Reshaping a minibinder against a PepSY domain

The binder covers a patch of a PepSY domain-containing protein from Xanthomonadaceae, made up of a helix rich in acidic residues, the strand beside it and the adjoining loops. All structures and effects described here are computed predictions for the interface, not measurements.

Target sequence: MKSLCAGAALGLAVAAAPAAADPSNKWRIEISSDADSAGTIVFELLPVGGEPIAVAVQVPDETDENDVADLIRDTMEAQLAGRYSVEVDDGEDVLVKKLDGAADFDLRVRESTVADLGINLDRE

Starting binder, 88 residues: QSEEERAIERFRSMPEEEREKFVEAHGRVIERMERIAEKKGNEEEAIEAIAAYLLSFVEVFAENYRSNPENALLNFMGDSEAVRELLQ

Computed backbone of the complex, before any changes:
């Protein structure tokens, strides 16, 4: 069902160019709860002067926080190993570091359908 | 030729050693999903999660490739002689 009144909000959101808010050579993804549903987390990396890089992480239902961190690490390693090093620190934190030659980057959760999952991103 | 078809062609043309690294990396994700499902005694969940992972990887890689083919390959596979030859 389409609506003329809803079109302006969508157009503004789509037209906004993503800008690196606070680029860094390293980001920490902190997982602070279990996943209460199955779902997808889409992370987006935005290198300075470059284009967004999307990574989709699939999380099964009732996955504990350490397994969520491991899934994020394994998925990012599988898909980004050419320019990024990804490791788990302290069981539930994921460190994403650029390799030599890659630009500093911003990291965000573009979207998530995993219910009540605590995710915090910290620039390092 | 679709972006997915181009990505598949490039994968097929890479040296066997590089393909093995790719398969091994995705294998770790698949293995992780199997272990999570085992903890819960739910084999069907692993199958669903693996299928979702593979479909989402294809979709996301195609998105990244449409944005910048060179970056998509370099982010994914790294800067190697094989990748540089594929990009020429």
């Amino acid at each position: 069902m389409k609506s003329l009144c809803a079109g302006a909000a969508l157009g503004l959101a789509v037209a906004a160019a993503p800008a690196a808010a606070d680029p860094s050579n390293k980001w920490r993804i902190e997982i602070s709860s279990d996943a209460d549903s199955a779902g997808t987390i889409v992370f987006e990396l935005l290198p300075v002067g470059g284009e967004p890089i999307a990574v989709a992480v699939q999380v099964p239902d009732e996955t504990d926080e350490n397994d969520v961190a491991d899934l994020i690490r394994d998925t990012m390693e599988a898909q980004l190993a050419g320019r990024y090093s990804v490791e788990v620190d302290d069981g539930e934190d994921v460190l994403v570091k650029k390799l030599d030659g890659a630009a500093d980057f911003d990291l965000r959760v573009r979207e998530s359908t995993v219910a009540d999952l605590g995710i915090n991103l910290d620039r390092e | 030729q679709s972006e997915e078809e181009r990505a598949i062609e490039r994968f097929r043309s890479m040296p066997e050693e590089e393909r093995e690294k790719f398969v091994e990396a995705h294998g770790r994700v698949i293995e992780r999903m199997e272990r999570i499902a085992e903890k819960k005694g739910n084999e069907e969940e692993a199958i669903e999660a693996i299928a979702a992972y593979l479909l989402s990887f294809v979709e996301v890689f195609a998105e990244n490739y449409r944005s910048n083919p060179e970056n998509a390959l370099l982010n994914f596979m790294g800067d190697s002689e094989a990748v540089r030859e594929l990009l020429q």

Mutations are always in the binder. Each variant is compared with the baseline, the best design so far, which stays the same unless a variant is carried forward.

1. R28F replaces a helix 2 arginine that grazes target D74 and E77. Predicted affinity falls sharply, and no reliable pose emerges. The positive charge may matter beside these acids even without close contact.

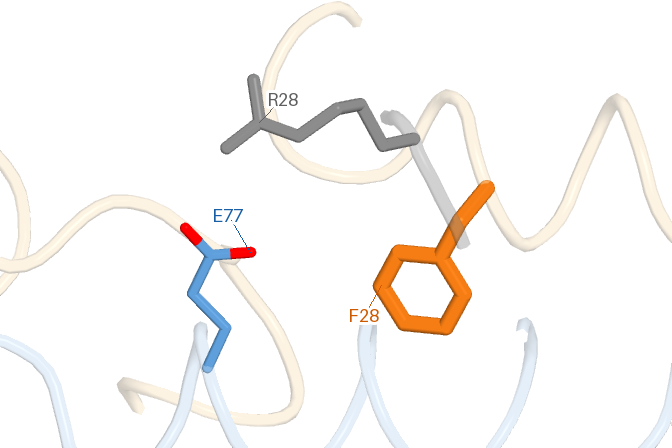
R28F near target E77, with the old side chain gray, the new one orange and the target blue. Throughout, dashed lines are the polar contacts of just the one model drawn; a bond that most other predictions lack is treated as absent in the text.

2. E45M changes a helix 3 glutamate that rests on target P60 and hydrogen-bonds to the backbone of D61. It seems inconsequential for predicted binding. Methionine loses the bond but still lies against P60, suggesting that the bond is dispensable.

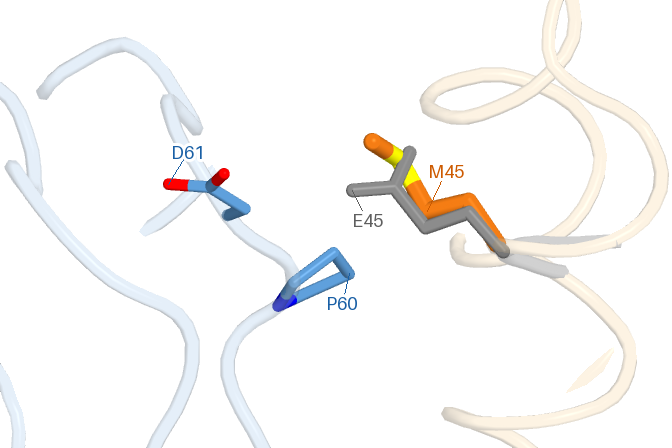
E45M with target P60 and D61.

3. A52Y enlarges a helix 3 alanine lying against target Q58, while G78K replaces a loop glycine that brushes target G82. The pair greatly reduces modelled binding. Y52 still meets Q58, but K78 finds no lasting partner. Crowding by the ring or loss of glycine's flexibility could be responsible.

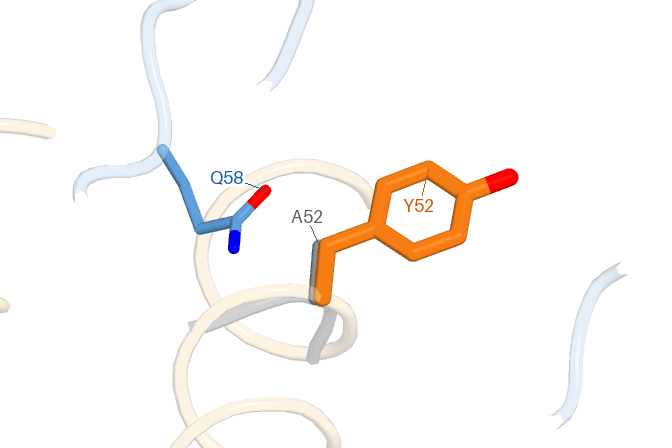
A52Y with target Q58.

4. N71E and F76K alter helix 4, where the asparagine hydrogen-bonds to target R83 and the phenylalanine covers target A78 and Q79. Predicted binding remains comparable. E71 forms a salt bridge with R83, while K76 only skims A78, so a gain may be offsetting a loss.

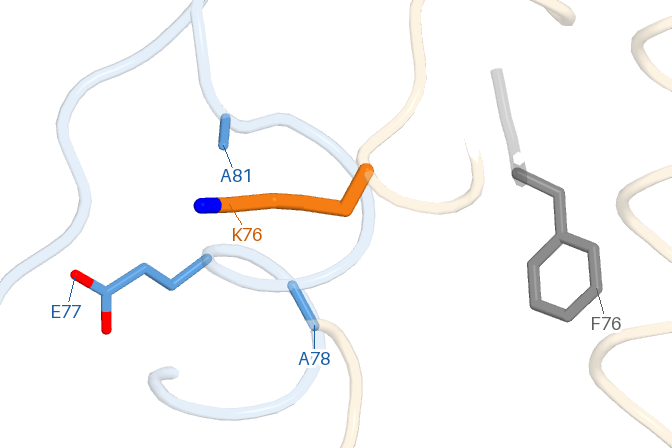
F76K with target E77, A78 and A81, the old binder overlaid on the new pose.

5. E45M again replaces the glutamate at target P60 and D61, now with L74I, at a helix 4 leucine touching target R83. The variant is predicted to match the baseline. M45 lies against P60 and D61, and I74 against R83, so the preserved packing apparently suffices.

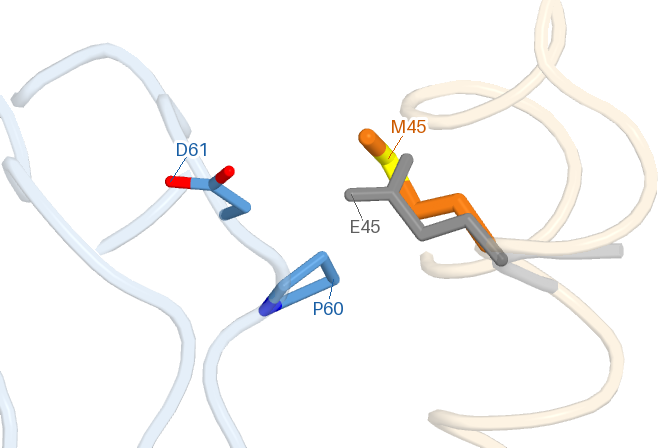
E45M beside target P60 and D61.

6. N64K replaces a helix 3 asparagine that leans on target I53 and hydrogen-bonds to the backbone of A54. The predicted consequence is a large loss of binding. Lysine makes no stable contact, and binder S56 and F57 lose their hold on target Q58 and Q79. The short amide probably anchors this helix to the target strand.

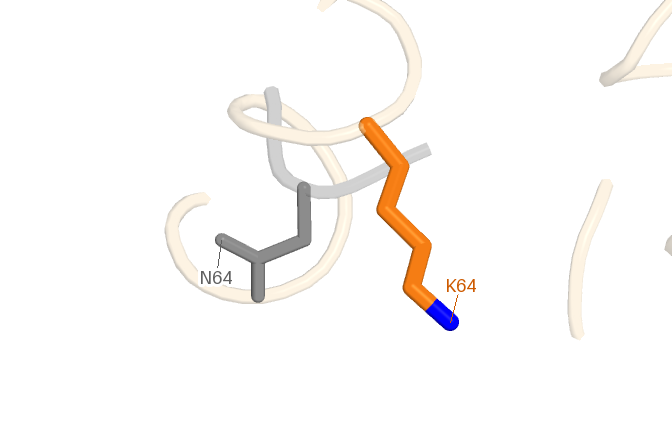
N64K, the old binder overlaid on the new pose, with no target residue near enough to draw.

7. R28K, at the arginine near target D74 and E77, accompanies N64K, at the asparagine bonded to target A54. Predicted affinity drops steeply. K28 grazes only D74, and K64 again has no partner. Since N64K alone is enough for such a drop, little can be said of R28K.

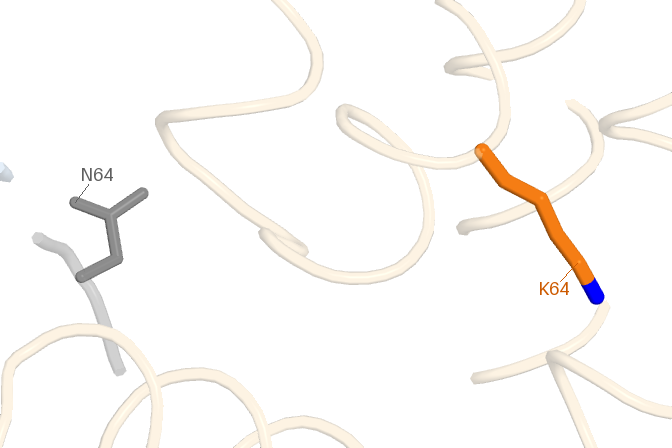
N64K in the double mutant, the old binder overlaid on the new pose, with no target residue in range.

8. M33T shortens a helix 2 methionine lying on target Q58 and L71, and A49S changes a helix 3 alanine just reaching target Q58 and P60. The pair seems favorable to predicted binding and becomes the baseline. T33 only brushes P60 and L71, but S49 settles against P60, and binder I36 gains contact with target T63. The helices may seat better, though neither mutation can be credited alone.

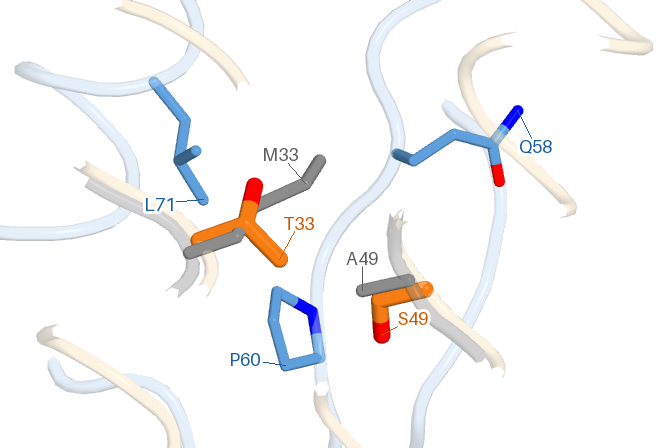
M33T and A49S with target Q58, P60 and L71.

9. Y53S and F76S remove aromatic rings. In this baseline, the helix 3 tyrosine lightly touches target Q58, T75, A78 and Q79, while the phenylalanine rests on A78 and shares a backbone hydrogen bond with G82. The variant reduces modelled binding. S53 merely grazes Q58, S76 meets Q79, and binder F57 loses contact with Q79. The small serines probably leave this region underfilled.

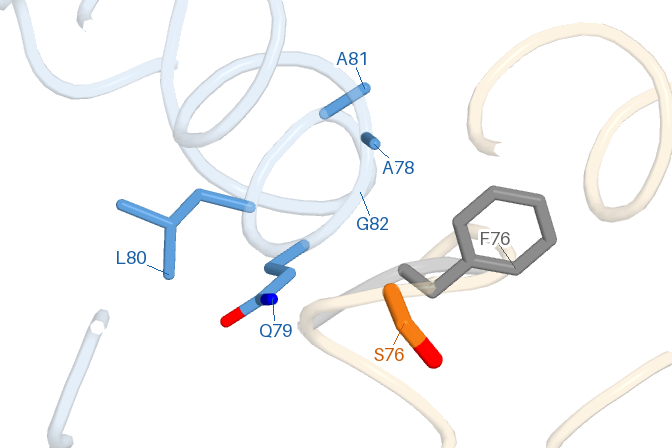
F76S with target A78, Q79, L80, A81 and G82.

10. R66K changes a helix 3 arginine with no persistent target contact. Predicted binding deteriorates. Lysine has no such contact either, and although binder N75 and F76 lose interactions with target L80 and G82, the contacts do not reveal why.

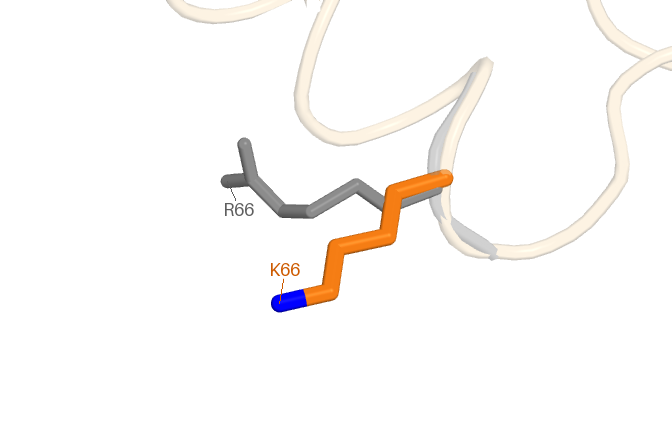
R66K, with no target residue near enough to draw.

11. A25R lengthens a helix 2 alanine that sits against target A78. The variant is predicted to outbind the baseline and replaces it, retaining M33T and A49S. Arginine lies across A78 and A81 and hydrogen-bonds to the backbone of A78. Exposed carbonyls at the end of the target helix likely suit its long, positively charged side chain.

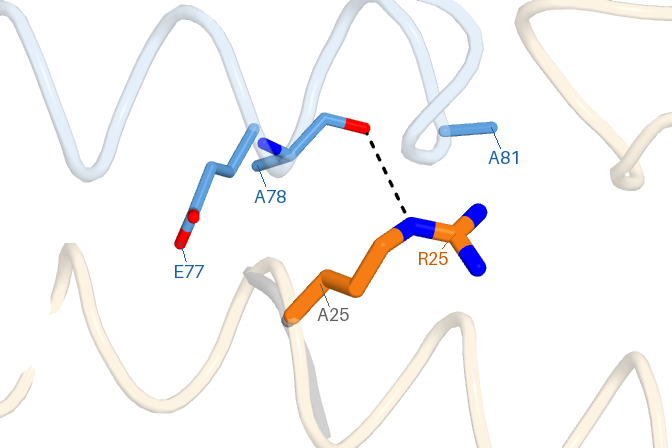
A25R with target E77, A78 and A81.

12. S67A removes a helix 3 hydroxyl from a residue that now only skirts target E51 and P52. Predicted binding shows essentially no difference. Alanine keeps the same light contacts, so the hydroxyl appears to add little.

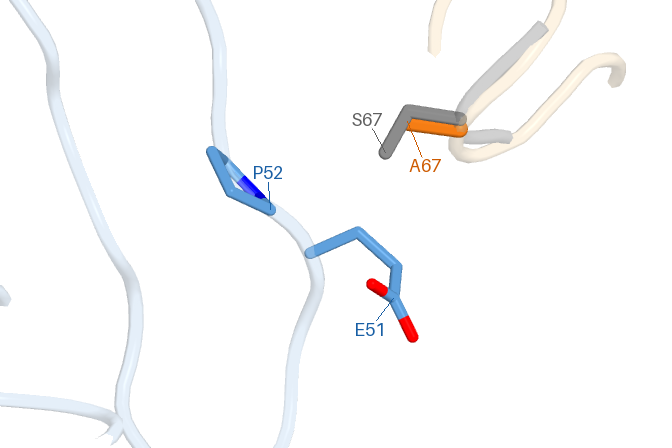
S67A with target E51 and P52.

13. R66K, at the arginine without a regular partner, joins N75Q, at a helix 4 asparagine that touches target L80 and hydrogen-bonds to R83. Predicted affinity falls sharply. K66 remains unengaged, while Q75 bonds instead to target Q79 and the A54 backbone. Binder D79 also loses its salt bridge to R83. The new bonds apparently cannot compensate, though R66K may share the responsibility.

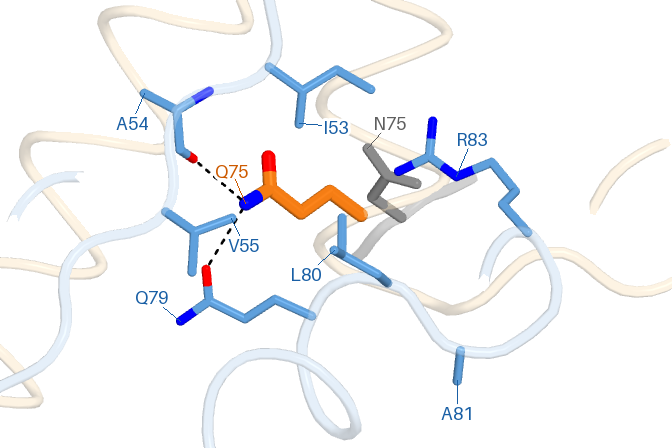
N75Q with target I53, A54, V55, Q79, L80, A81 and R83.

14. S56N replaces a helix 3 serine hydrogen-bonded to target Q58. The mutation seems neutral for predicted binding. Asparagine keeps that bond and adds another to target T40, whose benefit may be cancelled by the cost of displacing water.

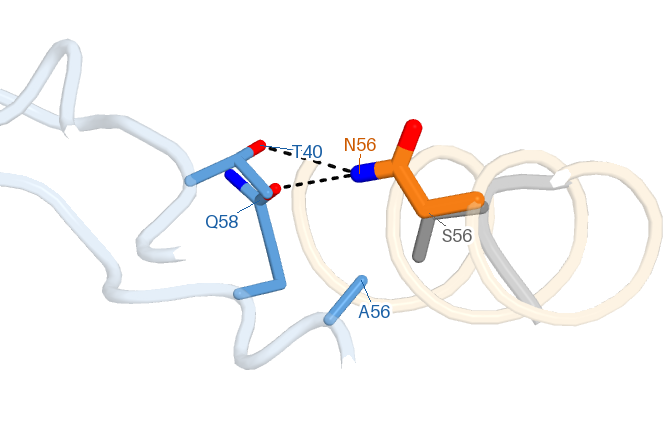
S56N with target T40, A56 and Q58.

15. H26F changes a helix 2 histidine resting on target A78, and R28K the arginine near target D74 and E77. Together they greatly reduce modelled binding. F26 only grazes A78, K28 keeps the same faint contacts, and binder R25 loses its bond to the A78 backbone. That loss may contribute, but the pair does not separate the two mutations.

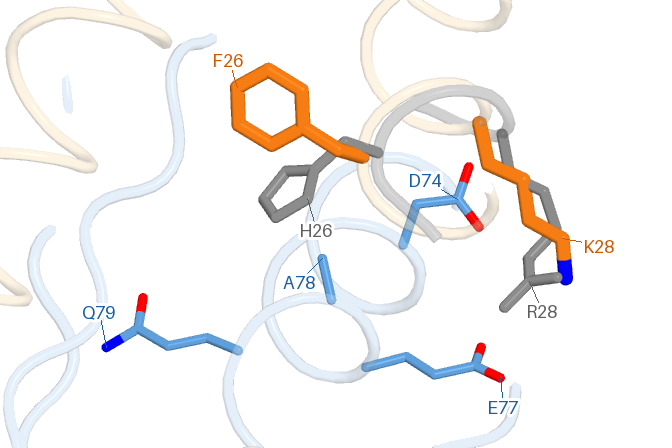
R28K and H26F with target D74, E77, A78 and Q79.

16. R28E reverses the charge beside target D74 and E77. Predicted binding deteriorates severely. Glutamate just reaches D74, and binder R25 loses its bond to target A78 and its contact with A81. Together with R28F, this suggests that the acidic helix favors a positive charge here.

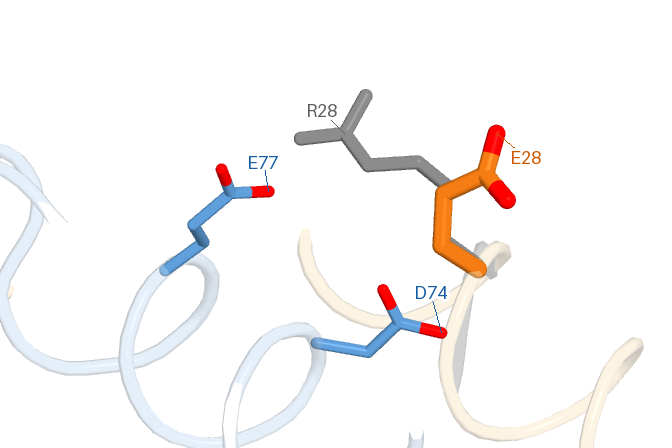
R28E with target D74 and E77.

17. H26F alone replaces the histidine on target A78. The variant is predicted to underperform the baseline by a wide margin. Phenylalanine has no sustained target contact, and binder R25 again loses its backbone bond. The larger, nonpolar ring probably fits poorly, and it could account for the loss in variant 15 without R28K.

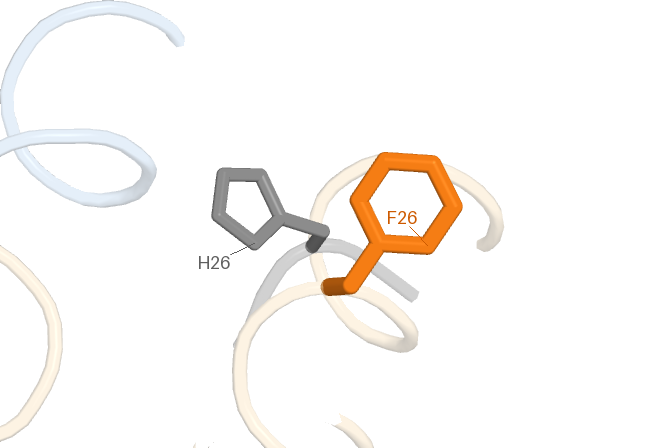
H26F, the old binder overlaid on the new pose, with no target residue near enough to draw.

18. N75Q alone lengthens the asparagine that meets target L80 and R83. The predicted consequence is a loss of binding, less severe than with R66K added. Glutamine rests on target I53 and gives up the R83 bond. In both glutamine variants, the extra methylene seems to carry the amide away from its original partner.

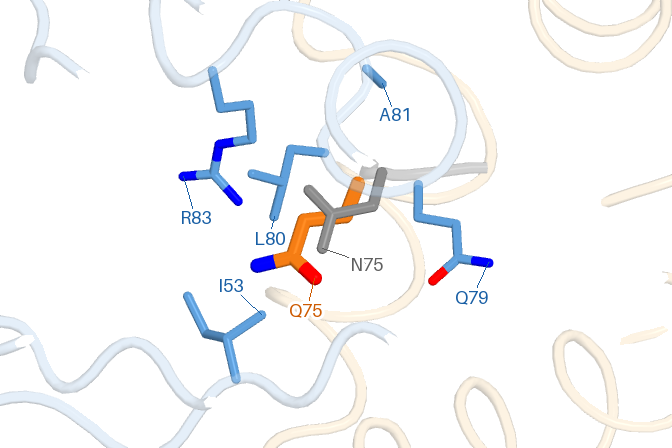
N75Q with target I53, Q79, L80, A81 and R83.

The best design is variant 11, which carries A25R, M33T and A49S and is predicted to bind far better than the start, with a confidently modelled interface.

Final binder: QSEEERAIERFRSMPEEEREKFVERHGRVIERTERIAEKKGNEEEAIESIAAYLLSFVEVFAENYRSNPENALLNFMGDSEAVRELLQ

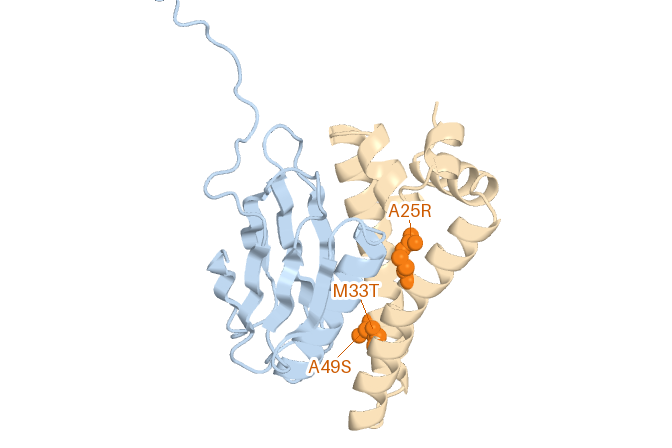
The final complex, target pale blue and binder pale orange, with side chains that differ from the start as orange spheres.

Along the target's acidic helix, the predictions favor arginine at binder positions 25 and 28 and histidine at 26. Binder R32 and K39 add salt bridges to target D70, D74 and D67, and I36 covers target P60 and L71, although these binder positions go untested. Near target P60, the favored pair is a compact threonine at binder position 33 with serine at 49.

At the target's strand and the loop bearing R83, the predictions favor short amides: binder N64 for the A54 backbone and N75 for R83. Binder positions 45, 56 and 67 tolerate the substitutions tried. The changes to avoid are phenylalanine or glutamate at 28, phenylalanine at 26, lysine at 64 or 66, glutamine at 75, and the combinations A52Y with G78K and Y53S with F76S.